The target is the phage exclusion lipoprotein Cor from Erwinia rhapontici.

Target sequence: MEILRKSLLILVVVSSASCVTNTPPICHNTAHLSRGDYDIPIFDIRQGVNDKEYRSGSVFGYEWVKRGSFTYTGECDKLAYKVTQ

Starting nanobody, numbered sequentially along the chain: QVQLQESGGGLVQAGGSLRLSCAASGNISGILVMGWYRQAPGKEREFVASITLGGRPYYADSVKGRFTISRDNAKNTVYLQMNSLKPEDTAVYYCAVDRLDRDRSREIPEYWGQGTQVTVSS

All structures and effects on binding here are a model's informed guesses, and none was measured.

## Mutant 1: L100Y

Within the binder's CDR3, the L100Y swap decreased predicted affinity for the target. Tyrosine put a larger aromatic ring and a hydroxyl in place of a branched aliphatic side chain. Neither version could be placed reliably on Cor, so no particular contact could be blamed. The starting design served as the template.

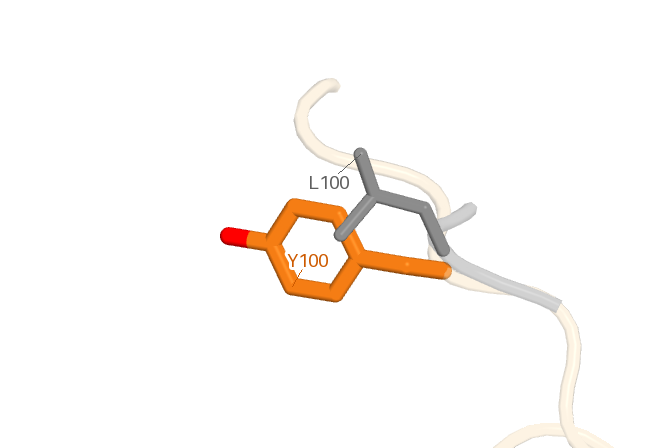
L100Y, with the old binder laid onto the new pose, the old side chain gray and the new one orange; target residues, blue in the close-ups, are too distant to be drawn. In every panel, a dashed line is a polar contact in that particular model; a bond that most other predictions lack is treated as absent in the text.

## Mutant 2: I31V

For modelled binding, I31V in CDR1 was inconsequential. Valine kept the branched, hydrophobic character of isoleucine with one carbon fewer. Docking was uncertain before and after, so this said little about what the position might touch. The swap was not kept.

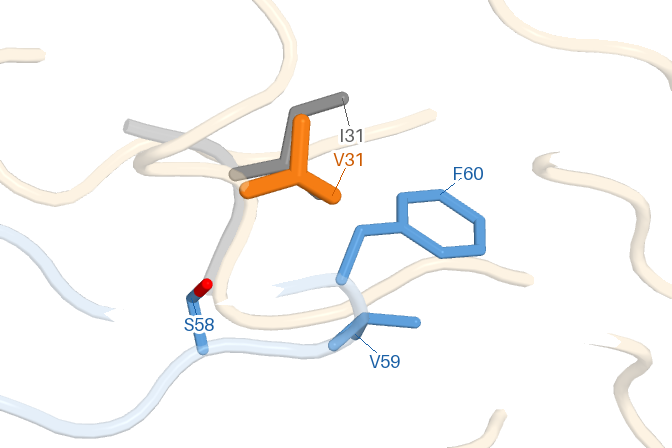
I31V, with target residues S58, V59 and F60.

## Mutant 3: L100D

Next came L100D, and predicted binding was diminished by it. Aspartate replaced a greasy CDR3 side chain with a short, charged one that is costly to bury. That might have mattered, but without a trustworthy pose for either design it was conjecture. The template kept its leucine.

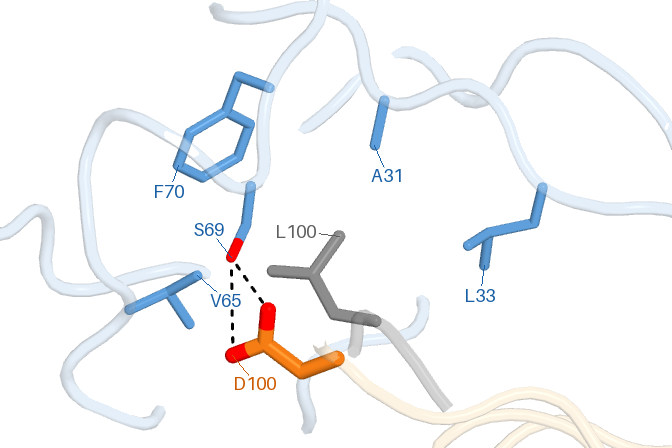
L100D, with target residues A31, L33, V65, S69 and F70.

## Mutant 4: R106T

The R106T mutant was predicted to leave the binder about as able to bind Cor as before. It traded a long, positive side chain in CDR3 for a small, neutral one. The binder still found no convincing position on the target, and the template stayed as it was.

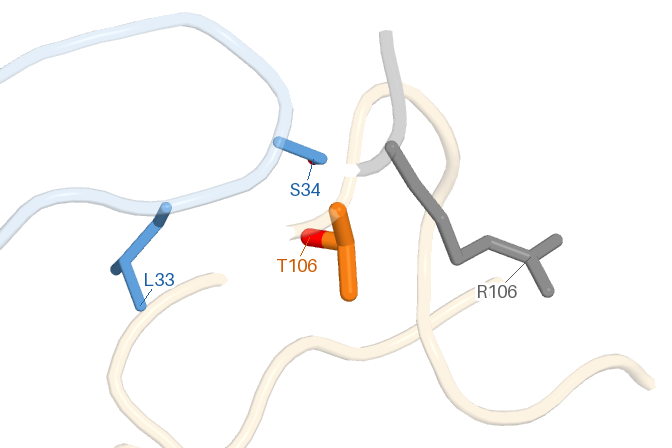
R106T, with target residues L33 and S34.

## Mutant 5: L100W

Under L100W, computed affinity moved downward. Tryptophan is hydrophobic like leucine, but much broader and more rigid. Again there was no dependable pose to inspect, though with tyrosine also faring worse, extra aromatic bulk seemed unwelcome at this CDR3 position. The swap was dropped.

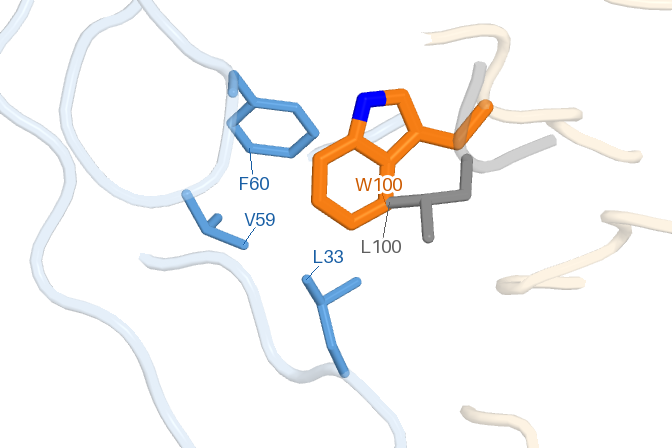
L100W, with the old binder laid onto the new pose and target residues L33, V59 and F60.

## Mutant 6: D98T

Once D98T was made, the binder was expected to grip Cor more loosely than the template did. Threonine removed a negative charge near the start of CDR3 and added a branch close to the backbone. Both poses were too uncertain to show which change mattered, and D98 stayed.

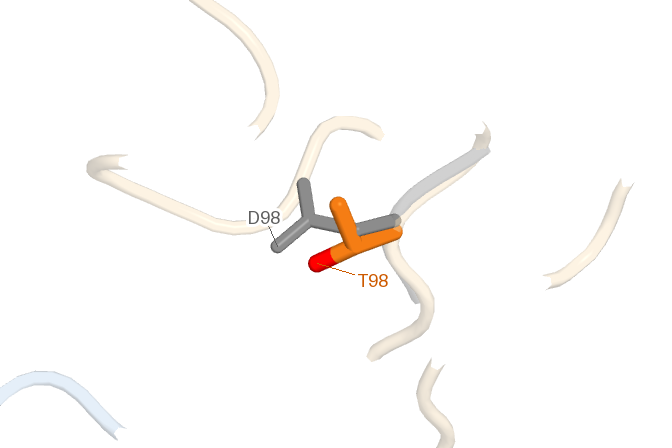
D98T, with the old binder laid onto the new pose and no target residue near enough to draw.

## Mutant 7: L53F

In CDR2, the L53F swap increased predicted affinity. Where the leucine design had no settled pose, this one docked convincingly, with F53 resting against target P41, F43, G57, S58 and Y62. A flat ring plausibly suited that patch, since proline and aromatic side chains offer broad nonpolar faces and glycine allows a close approach. This mutant became the template.

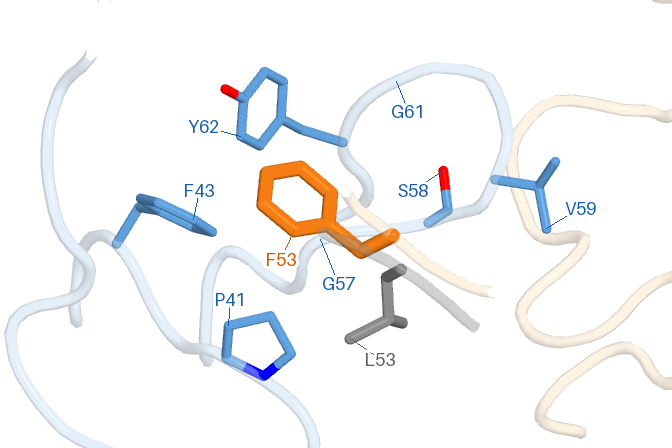
L53F, with target residues P41, F43, G57, S58, V59, G61 and Y62.

## Mutant 8: L100G

For predicted binding, L100G was very harmful. In the template, this CDR3 leucine nestled against target A31, V65, S69 and F70, a mostly hydrophobic group. Glycine removed the side chain and probably loosened the loop, and the mutant no longer docked reliably. Together with the earlier swaps here, this suggested a need for a medium-sized aliphatic residue. L100 was retained.

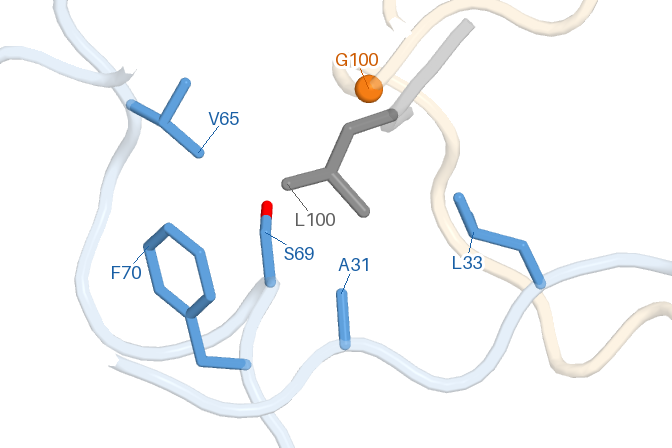
L100G, with the mutant laid onto the earlier design's pose and target residues A31, L33, V65, S69 and F70.

## Mutant 9: E110D

With E110D in CDR3, modelled binding was greatly enhanced. Neither glutamate nor aspartate made a lasting contact with Cor, but elsewhere in the loop the binder's R99 gained a salt bridge to target E63. Shortening the acid by one carbon may have adjusted the loop or freed R99 to reach across, although the contacts did not reveal a mechanism. The new template carried both L53F and E110D.

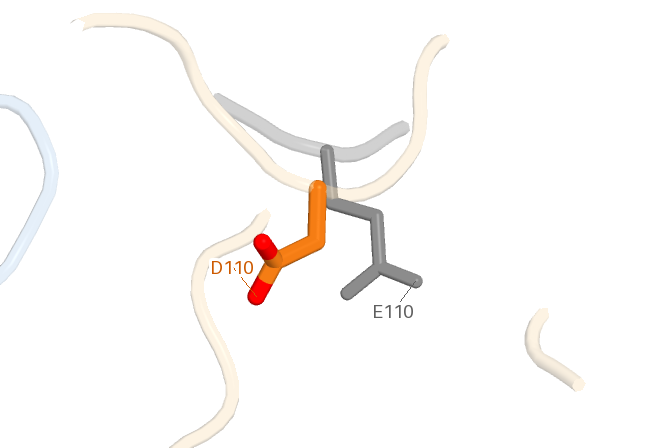
E110D, with no target residue close enough to be drawn.

## Mutant 10: I28T

The I28T mutant was predicted to be far less able to bind. In CDR1, I28 had only grazed target F60, and threonine made no persistent contact. The larger changes lay elsewhere: binder S29 lost its hydrogen bonds to target S58 and E63, and the R99 salt bridge broke, while binder N76 came to lie against F60. The isoleucine may therefore have been holding CDR1 in shape, and it remained in the template.

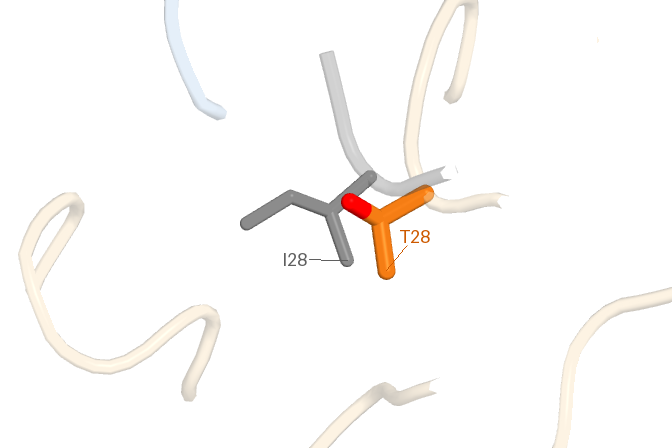
I28T, with no target residue within drawing distance.

## Mutant 11: P109L

Under P109L, computed affinity fell sharply. The CDR3 proline had sat against target S34, whereas leucine found no stable partner and the whole pose shifted. Binder S29 lost its backbone hydrogen bond to target S58, and binder T52 and Y58 came away from target Y38. A new salt bridge from binder R102 to target E63 evidently did not compensate. Proline's backbone constraint probably helped set the docking geometry, and the swap was discarded.

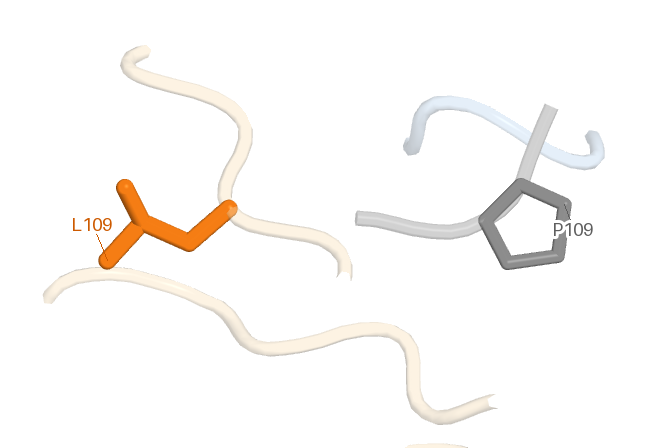
P109L, with the old binder laid onto the new pose and no target residue close enough to show.

## Mutant 12: D98S

With D98S in place, the binder was expected to hold Cor much more loosely than the template did. In CDR3, D98 had lain against target L33 and S34 and hydrogen bonded to both the backbone and side chain of S34. With serine, the pose became unreliable. A lone hydroxyl presumably could not replace the carboxylate's reach and two accepting oxygens, which would also fit the threonine result. The template was unchanged.

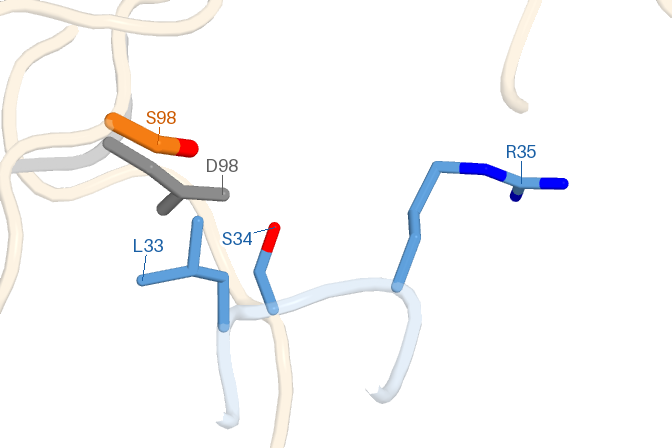
D98S, with the mutant laid onto the earlier design's pose and target residues L33, S34 and R35.

## Mutant 13: F53L

Within the binder, the F53L reversion greatly decreased predicted affinity. This time, with D110 present, the leucine design did dock. L53 still met target P41, G57 and S58 and picked up I40, but it lost F43 and Y62. The comparison suggested that reaching those two aromatic residues was much of phenylalanine's value in CDR2, and F53 stayed.

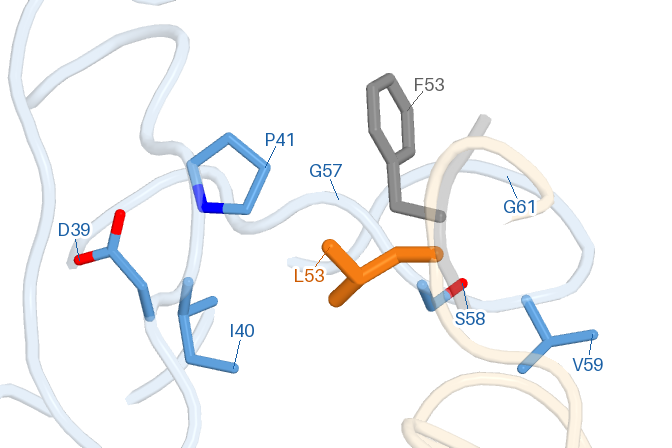
F53L, with target residues D39, I40, P41, G57, S58, V59 and G61.

## Mutant 14: D98W

For modelled binding, D98W was severely harmful. A bulky indole replaced the CDR3 carboxylate that had hydrogen bonded to target S34, and no credible pose remained. Crowding may have contributed, but the small serine and threonine had also fared worse, so loss of the carboxylate was the likelier common cause. Aspartate was kept.

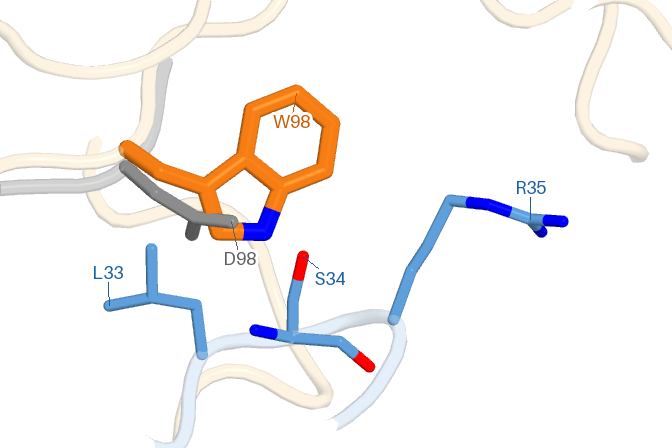
D98W, with the mutant laid onto the earlier design's pose and target residues L33, S34 and R35.

## Mutant 15: R99K

Turning to R99K, predicted binding was strongly diminished by it. Lysine preserved the positive charge in CDR3, yet it lost the salt bridge to target E63 and merely brushed target L33. Binder S29 also lost its hydrogen bonds to target S58 and E63, while binder N76 settled against target F60, much as with I28T. Arginine's longer reach and forked guanidinium seemed necessary to hold this network together, so the template kept R99.

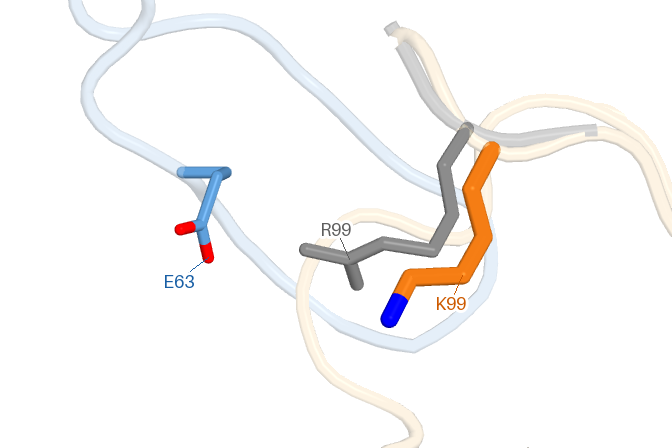
R99K, with target residue E63.

## Mutant 16: Y58F

The Y58F mutant was predicted to bind about as well as the template. The binder's Y58, in CDR2, had leaned on target Y38, and without the hydroxyl the ring no longer kept a regular contact. That interaction therefore appeared to contribute little. The swap was not carried forward.

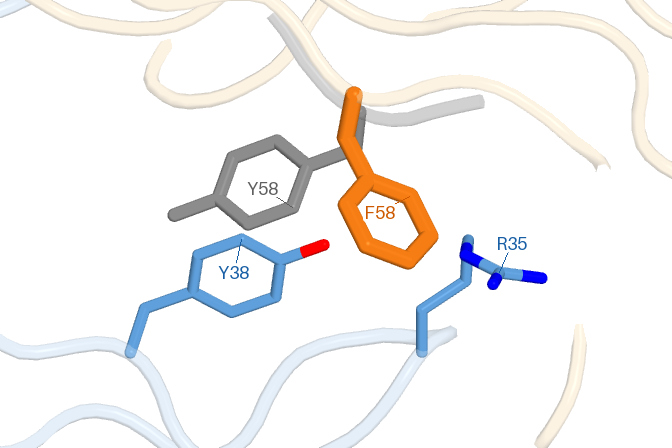
Y58F, with target residues R35 and Y38.

## What Cor wants from a binder

The best design carried L53F and E110D. It docked convincingly and was predicted to bind far better than the starting nanobody.

Final sequence: QVQLQESGGGLVQAGGSLRLSCAASGNISGILVMGWYRQAPGKEREFVASITFGGRPYYADSVKGRFTISRDNAKNTVYLQMNSLKPEDTAVYYCAVDRLDRDRSREIPDYWGQGTQVTVSS

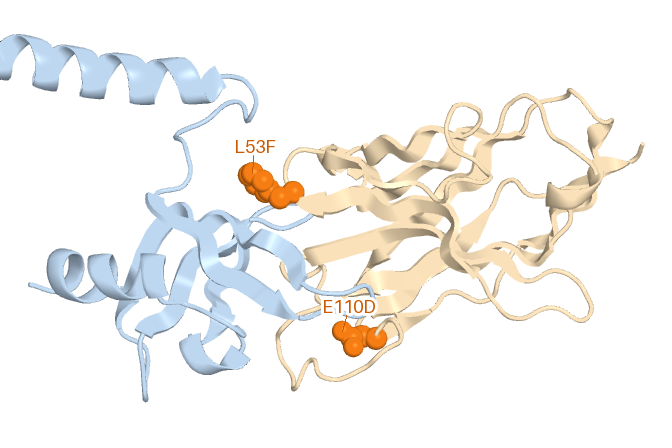
The whole final complex, with the target pale blue, the binder pale orange and the side chains that differ from the start as orange spheres.

The predictions favored two nonpolar anchors on the binder. One was an aromatic ring at position 53, spanning target P41, F43 and Y62. The other was leucine at 100, against target A31, V65 and F70, where aromatic, acidic and glycine replacements all fared worse.

They also favored specific polar partners: aspartate at binder position 98 for target S34, and arginine at 99 for target E63. Binder S29 joined this network through hydrogen bonds to target S58 and E63. Isoleucine at 28, proline at 109 and aspartate at 110 were preferred despite little or no direct contact, probably because they shaped the loops.

Around these, the target's V59–F60 loop was held by binder I31, M34, N73 and V78, with hydrogen bonds from I31 and R71 to the V59 backbone. Binder V33, T52 and Y58 met target Y38. These contacts went mostly untested, though the Y58 hydroxyl looked dispensable. The neutral swaps at 31 and 106 came before there was a reliable pose, so they were weak evidence of tolerance.

Above all, the predictions argued against shrinking F53, replacing D98 or L100, disturbing I28 or P109, and assuming that lysine could stand in for R99.